The target is an immunity protein 63 domain-containing protein from Gimesia.

Target sequence: MIDYENLAKICNEEFEPIKNKYGFEDFYPCGTKYTPKAFAKNETTGILFEYEMRENCISEFLYRLPEGDFEPTRKDGTRINSNEFYDILDLLSLRNSTESDSNNSTGFIDESLNKTINSYLEITLRHAEDILCGDFSVFAELKKIVIARAKKYGVQLRRT

Starting minibinder sequence: MELSDEELKDKLMKLFVKKIKEFLKKSGSDGKSLSSAIDALDDPLDDIELTTNDKRIIRIAKRVVRYLKFLFKYFDEE

Folding the sequences together gives this model.
Amino acid sequence: MIDYENLAKICNEEFEPIKNKYGFEDFYPCGTKYTPKAFAKNETTGILFEYEMRENCISEFLYRLPEGDFEPTRKDGTRINSNEFYDILDLLSLRNSTESDSNNSTGFIDESLNKTINSYLEITLRHAEDILCGDFSVFAELKKIVIARAKKYGVQLRRT
Amino acid sequence: MELSDEELKDKLMKLFVKKIKEFLKKSGSDGKSLSSAIDALDDPLDDIELTTNDKRIIRIAKRVVRYLKFLFKYFDEE
Repeated sequence: MIDYENLAKICNEEFEPIKNKYGFEDFYPCGTKYTPKAFAKNETTGILFEYEMRENCISEFLYRLPEGDFEPTRKDGTRINSNEFYDILDLLSLRNSTESDSNNSTGFIDESLNKTINSYLEITLRHAEDILCGDFSVFAELKKIVIARAKKYGVQLRRT
Repeated sequence: MELSDEELKDKLMKLFVKKIKEFLKKSGSDGKSLSSAIDALDDPLDDIELTTNDKRIIRIAKRVVRYLKFLFKYFDEE
């Protein structure tokens, strides 16, 4: 059973190394009953986990947090969408991950939520240390990837 | 003949975008609401799950949905 309280609990259990090493606060539950989310931050960087019920998968997003309000979701469940963010799997693709990282299974809950979150911990520790420390220079490359993907597939729903 | 994962991902991305555009046009939605765009993904994913038992194809289709949901979220604020 995955709800926003359980998601945050498991994120805190599995991401304890990130909290201790990079100064992250505890993950807190956010989102809605149907879109469970868990968010944690340090002074520069946010980590958001989202559960997608239909796909039965977890996504991890990395947020750049300038000074000011860092909440990705308001108390009423609506999103504050002012921060630059990227899917960690695009970072993984950019940084030439191992053969296991090219597997299409990352993020899907095949065994347990704990194992899925732990696989994200391993990826985050291996590839995202600069971001966790507040170095966002790689975001320029991630933006290029996202824009190229949107253009290639016409995501703004343009006729092609 | 069996497509590579990347070829299948590319074909499914194109198919899903086409289906989303058709859904939004038929429903009369302006196509700019985030919830409308995400809702449009349900039918093509259901169609894949109903027409094949191939777990590889279903998994790749779900990955495609993940990519498209990210794009919708990313550009919603621009």

Nothing here is measured: all structures and effects on binding are a model's predictions.

In trial 1, what do the binder mutations Lys14Trp and Asp42Thr do?

Prediction: The design ranks about level with the parent sequence, here the starting minibinder, which is kept. In helix 1, tryptophan retains lysine's contact with target Tyr153 and adds Lys152, but binder Asp10 stops packing against Tyr153. Position 42, in helix 2, gives up only a faint contact with target Arg54.

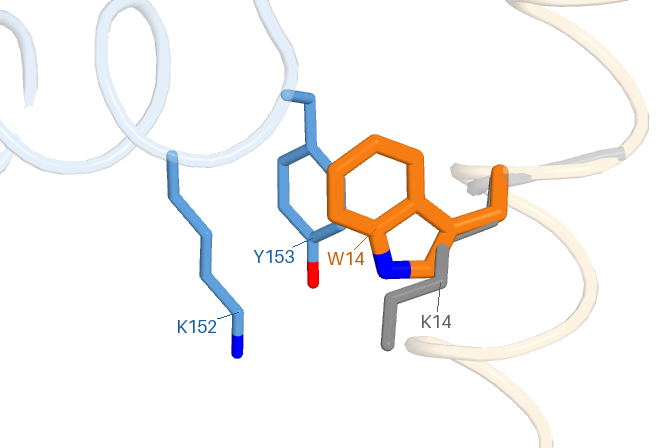
Lys14Trp beside target Lys152 and Tyr153, with the old side chain gray, the new one orange and target residues blue. The close-ups each come from a single predicted structure, whose polar contacts are dashed; only those that persist from model to model count as bonds in the text.

How does trial 2 fare with Arg63Leu and Asp76Leu?

Prediction: It ranks better and becomes the parent sequence. In helix 3, arginine's hydrogen bonds to the backbone of target Asn104 and Thr106 give way to leucine resting against Asn104. Loop position 76 trades a glancing contact with target Asn81 for one with Arg79. Shedding charges that are costly to bury may help, but neither mutation is tested alone.

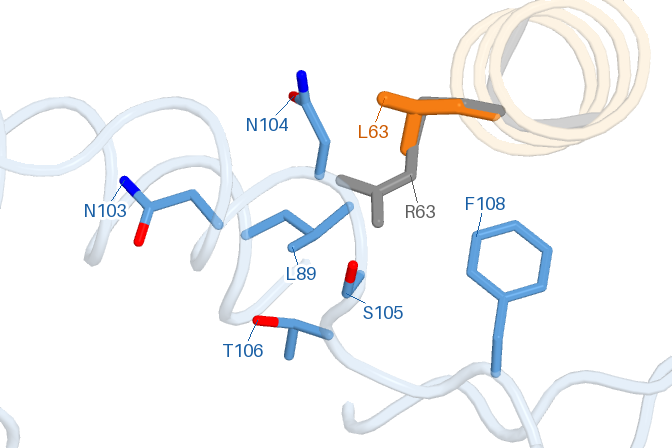
Arg63Leu near target Asn104, Thr106 and Phe108.

What follows from Leu45Glu and Lys73Asn in trial 3?

Prediction: The pair ranks lower and is dropped. Asn73 hydrogen-bonds through backbone to target Asn81 but lacks lysine's salt bridges to Glu50 and Glu52. In helix 2, position 45 leaves target Arg54, and binder Asp46 and Glu49 lose their salt bridges to it. Weakening these charged patches probably explains the decline.

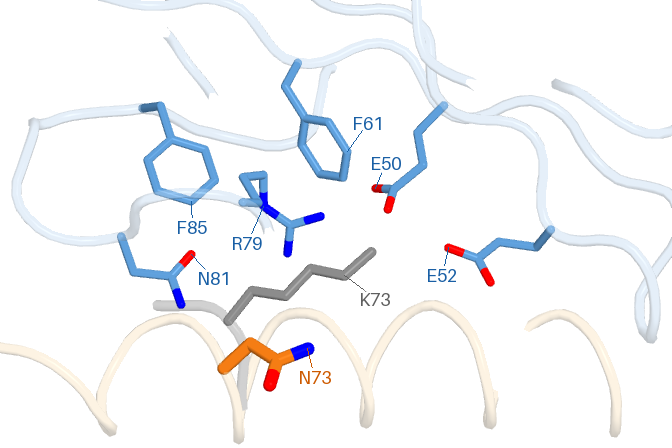
Lys73Asn near target Glu50, Glu52 and Asn81.

Where do Lys21Tyr, Arg66Lys and Tyr67Thr place trial 4?

Prediction: The design ranks higher, and all three mutations enter the parent sequence. Lys21 hydrogen-bonded to the backbone of target Gly154; tyrosine bonds to that of Gln156 and lies against Val155 and Gln156. Lys66 preserves arginine's links to target Cys57, Ser59, Asp87 and Thr106, but not Leu89 or Tyr120. The smaller Thr67 nearly releases target Arg149. Tyrosine's added packing may contribute, though credit cannot be divided.

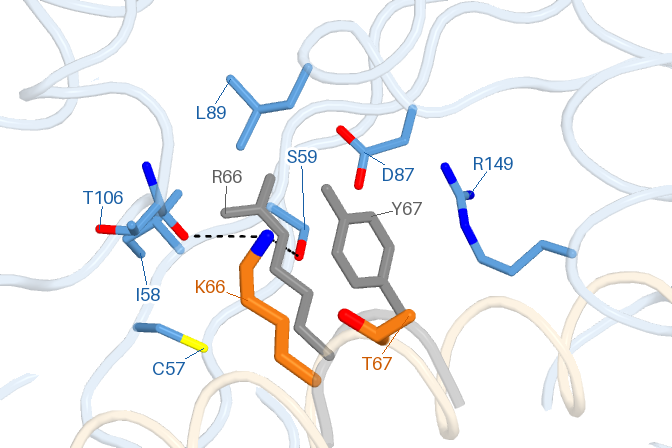
Arg66Lys and Tyr67Thr with target Ser59, Asp87, Thr106 and Arg149.

Trial 5 introduces Tyr74Leu and Glu78Asp. How does it compare?

Prediction: It ranks worse and is discarded. In helix 3, Tyr74 hydrogen-bonds to target Tyr86 and the Asn83 backbone while nestling against Phe85 and Val146. Leucine, lacking a hydroxyl, keeps only the latter two contacts. The shorter Asp78 loses glutamate's hold on target Thr78 and Arg79.

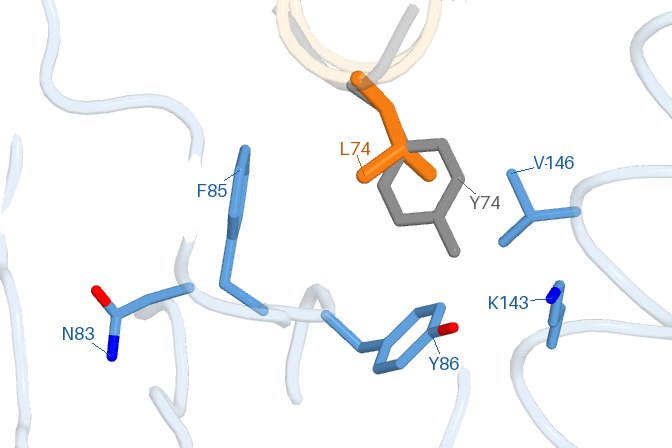
Tyr74Leu among target Asn83, Phe85, Tyr86 and Val146.

What if trial 6 pairs Glu78Asp with Ile48Val?

Prediction: The ranking is essentially unchanged, and the parent sequence stays. Neither residue at position 48 steadily contacts the target, and Asp78 only grazes target Thr78. Glutamate's loop contacts seem dispensable, which points to Tyr74Leu as the main cost in trial 5.

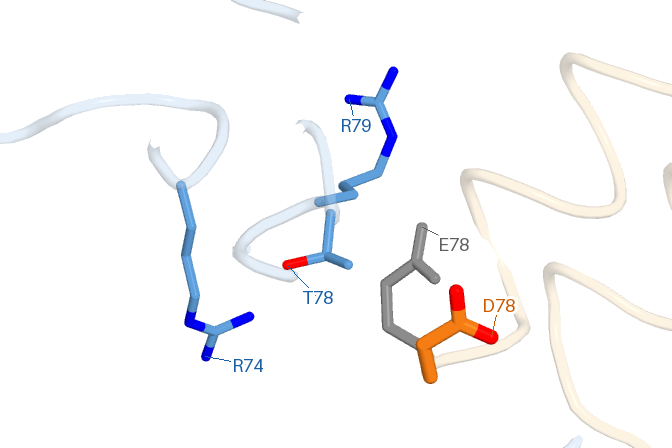
Glu78Asp beside target Thr78 and Arg79.

How does trial 7 do with Ala40Val, Tyr74Leu and Glu78Asp?

Prediction: It ranks far lower and is rejected. Leu74 again loses the hydrogen bonds, and Asp78 only brushes the target loop. Ala40Val is the sole difference from trial 5, yet neither residue there steadily contacts the target. Branched valine may disturb helix 2, but the contacts do not establish a cause.

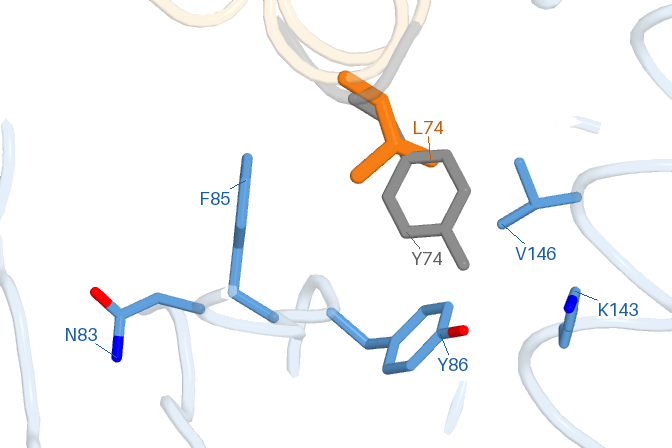
Tyr74Leu with target Phe85, Tyr86 and Val146.

What comes of Lys9Phe and Phe70Tyr in trial 8?

Prediction: The result ranks alongside the parent sequence and is not adopted. Tyr70, in helix 3, keeps phenylalanine's seat among target Phe61, Phe85, Tyr86, Asp87 and Val146, adding a hydrogen bond to the Asp87 backbone. This pocket appears to accept either ring. Position 9, previously uninvolved, only skims target Tyr153.

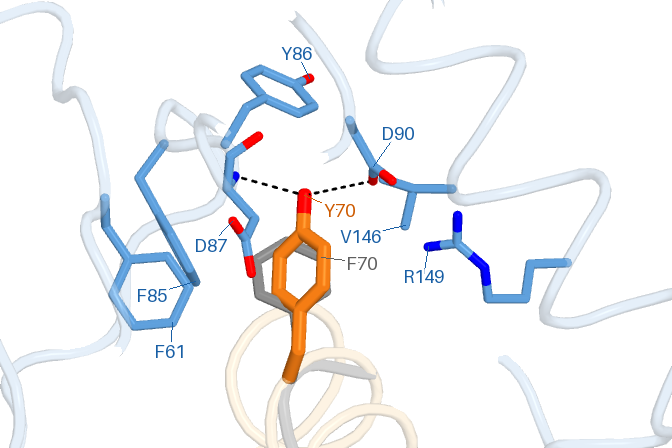
Phe70Tyr among target Phe61, Phe85, Tyr86, Asp87 and Val146.

Trial 9 combines Leu34Glu, Phe70Trp and Leu76His. Where does it land?

Prediction: It ranks far worse, leaving the parent sequence in place. Trp70 retains only target Phe61 and Val146, and binder Lys66 loses its bonds to target Ser59 and Asp87, suggesting the larger ring fits poorly. Position 34 also releases target Arg79, while position 76 swaps a backbone hydrogen bond with target Asn81 for one with Gln156.

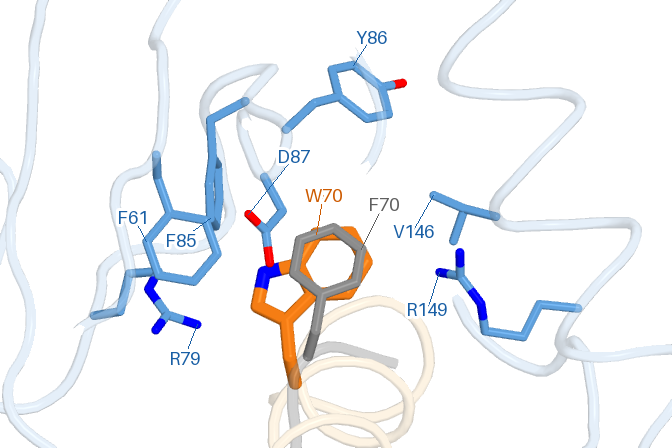
Phe70Trp near target Phe61, Asp87 and Val146.

What is the effect of Asp10Phe, Arg59Gln and Glu77Thr in trial 10?

Prediction: The design ranks much lower and is set aside. Phe10 lies against target Lys152 and Tyr153 without aspartate's salt bridge and hydrogen bond. Gln59 still meets target Phe108 but loses the bridge to Asp110, and Thr77 leaves target Asn81. The missing charge pairs are a plausible cause.

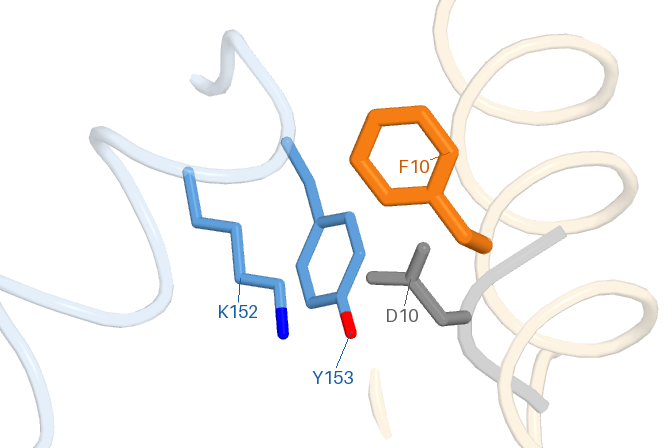
Asp10Phe beside target Lys152 and Tyr153.

How do Phe70Tyr and Leu76Gly perform in trial 11?

Prediction: Together they rank worse and are not kept. Tyr70 holds its pocket and adds hydrogen bonds to target Asp90 and the Asp87 backbone. Gly76 loses the backbone bond to target Asn81. Since trial 8 tolerates Tyr70, glycine is the likelier cost, perhaps because it loosens the loop.

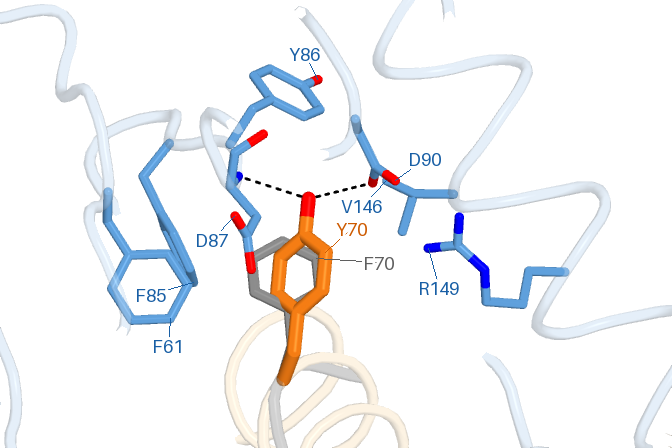
Phe70Tyr with target Phe85, Asp87 and Asp90.

What happens with Val17Ser and Tyr74Trp in trial 12?

Prediction: This design ranks lower, so the parent sequence stands. Ser17 replaces valine's packing against target Tyr153 with a hydrogen bond to its backbone. Trp74 reaches target Lys143 and bonds to the Phe85 backbone but loses tyrosine's hydrogen bonds. Binder Phe75 leaves target Val146 and Ile147, possibly crowded by the bigger ring.

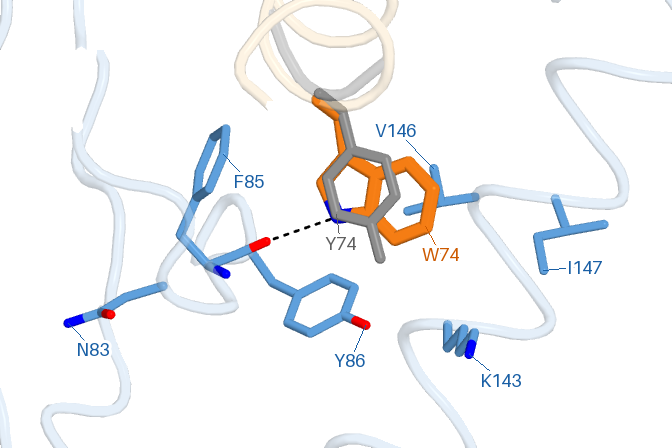
Tyr74Trp among target Phe85, Tyr86, Lys143 and Val146.

Where does trial 13 stand with Lys14Ile, Phe70Tyr and Glu77Pro?

Prediction: It ranks about the same and is not carried forward. Ile14 rests against target Tyr153 as lysine does, while Pro77 almost releases target Asn81. Tyr70 repeats its added hydrogen bonds from trial 11 without evident gain, perhaps because they merely replace bonds to water.

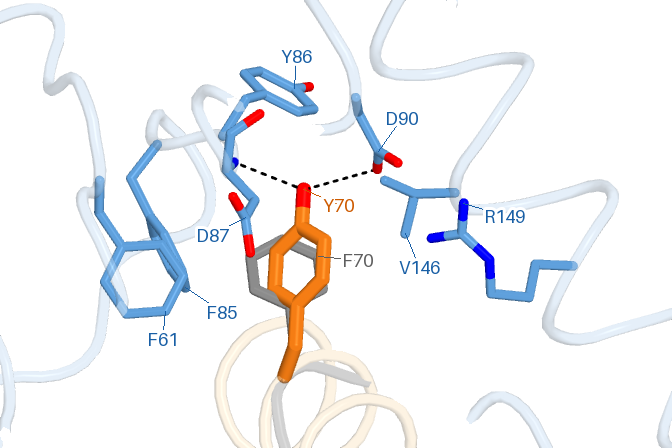
Phe70Tyr near target Tyr86, Asp87 and Asp90.

Trial 14 brings Glu49Asn, Arg59Lys and Tyr74His. What results?

Prediction: The combination ranks worse and is dropped. Asn49 loses the salt bridge to target Arg54. Lys59, though still positive and touching target Phe108, loses the bridge to Asp110. His74 bonds to the backbone of target Asn83 and Phe85 but forfeits Val146 and the Tyr86 hydrogen bond. Any of these losses could matter.

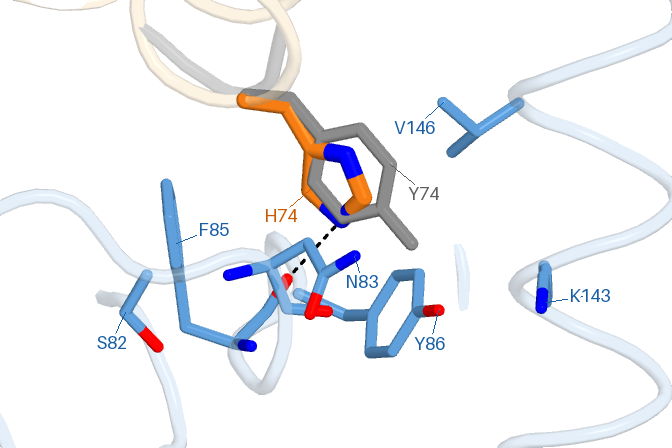
Tyr74His with target Asn83, Phe85, Tyr86 and Val146.

What do Lys62Glu and Leu76Asn do in trial 15?

Prediction: They rank far lower and are discarded. Position 62, in helix 3, still lies against target Glu55 and Phe108, but now sets acid beside acid, which is probably repulsive. Asn76 loses the backbone bond to target Asn81, and binder Lys66 loses its salt bridge to target Asp87.

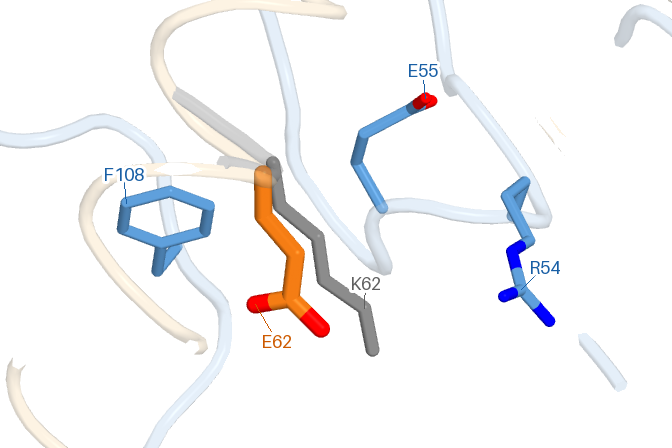
Lys62Glu beside target Glu55 and Phe108.

How does trial 16 fare with Lys14Glu, Lys66Ile and Tyr74Ser?

Prediction: It ranks worse, and the parent sequence is retained. Glu14 keeps the contact with target Tyr153. Nonpolar Ile66 shifts toward target Glu52 and Glu55, giving up lysine's bonds to Ser59, Asp87 and Thr106. Little Ser74 scarcely reaches target Phe85 and Val146. These two helix 3 changes are the likelier causes.

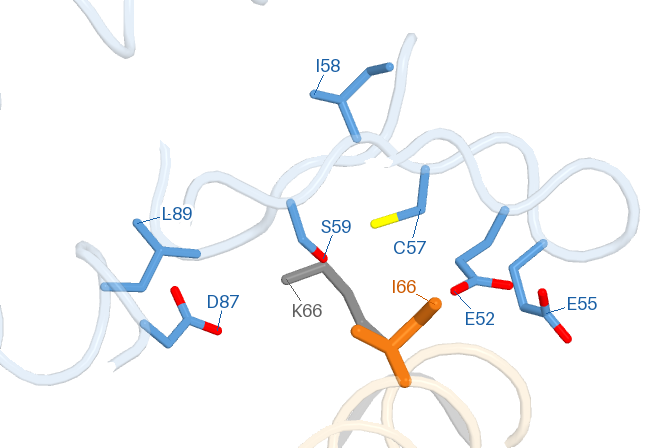
Lys66Ile among target Glu52, Glu55, Cys57, Ser59 and Asp87.

What follows from Glu49Ala, Tyr74Glu and Phe75Leu in trial 17?

Prediction: The design ranks far worse and is rejected. It cannot be placed reliably on the target, so its contacts are unknown. In the parent sequence, Glu49 pairs with target Arg54, Tyr74 meets target Phe85 and Tyr86, and Phe75 covers target Val146, Ile147, Ala150 and Leu157. Removing both rings and a salt bridge may be too much.

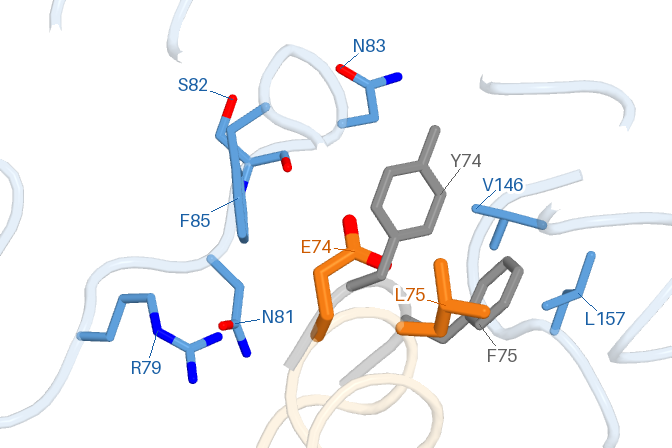
Tyr74Glu and Phe75Leu near target Phe85, Val146 and Leu157.

Trial 18 makes Asp10Glu, Arg59Lys and Glu78Trp. How does it compare?

Prediction: It ranks lower and is not adopted. Glu10 keeps the bridge to target Lys152 but leaves Tyr153, and Lys59 again misses target Asp110. Trp78 lies against target Thr78 and Arg79 without glutamate's hydrogen bond. Side-chain shape seems to matter alongside charge.

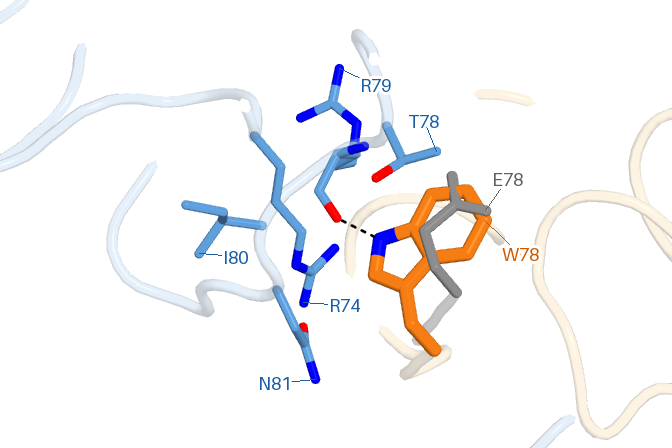
Glu78Trp beside target Thr78 and Arg79.

What comes of Leu45Glu, Lys62Arg and Phe75Asp in trial 19?

Prediction: The result ranks much worse and is dropped, with a binding position too uncertain to assign contacts. In the parent sequence, Leu45 rests against target Arg54 and Lys62 against target Glu55 and Phe108. Replacing Phe75 with a charge that would face a hydrophobic patch is a likely cost, though it is not isolated.

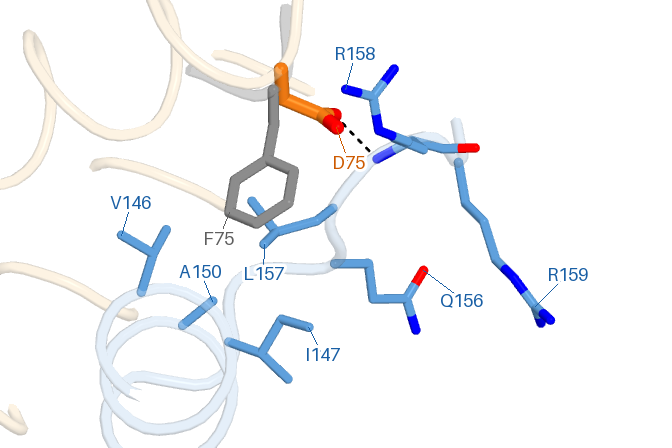
Phe75Asp near target Val146, Ile147, Ala150 and Leu157.

The best design is that of trial 4, which ranks above the start and carries Lys21Tyr, Arg63Leu, Arg66Lys, Tyr67Thr and Asp76Leu.

Final sequence: MELSDEELKDKLMKLFVKKIYEFLKKSGSDGKSLSSAIDALDDPLDDIELTTNDKRIIRIAKLVVKTLKFLFKYFLEE

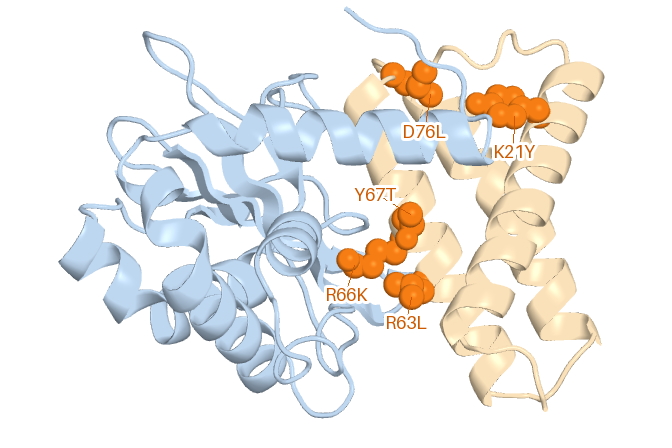
The final complex, with the target pale blue, the binder pale orange and side chains that differ from the start as orange spheres.

The predictions favor an aromatic core on binder helix 3: phenylalanine or tyrosine at 70 against target Phe61 and Phe85, Tyr74 bonding to target Asn83 and Tyr86, and Phe75 over target Val146, Ile147 and Ala150. Around it they favor matched charges, with binder Arg59, Lys66, Lys69 and Lys73 meeting target Asp110, Asp87, Glu55, Glu52 and Glu50, and binder Asp10 and Glu49 meeting target Lys152 and Arg54. Binder Tyr21 and leucines at 45, 63 and 76 complete the preferred set, while position 14 tolerates large nonpolar residues.

Because the mutations come in groups, the cautions are inferences. The predictions argue against replacing binder Tyr74, Phe75 or Leu76, against tryptophan at 70 or valine at 40, against acids at 45 or 62, and against breaking the surrounding salt bridges.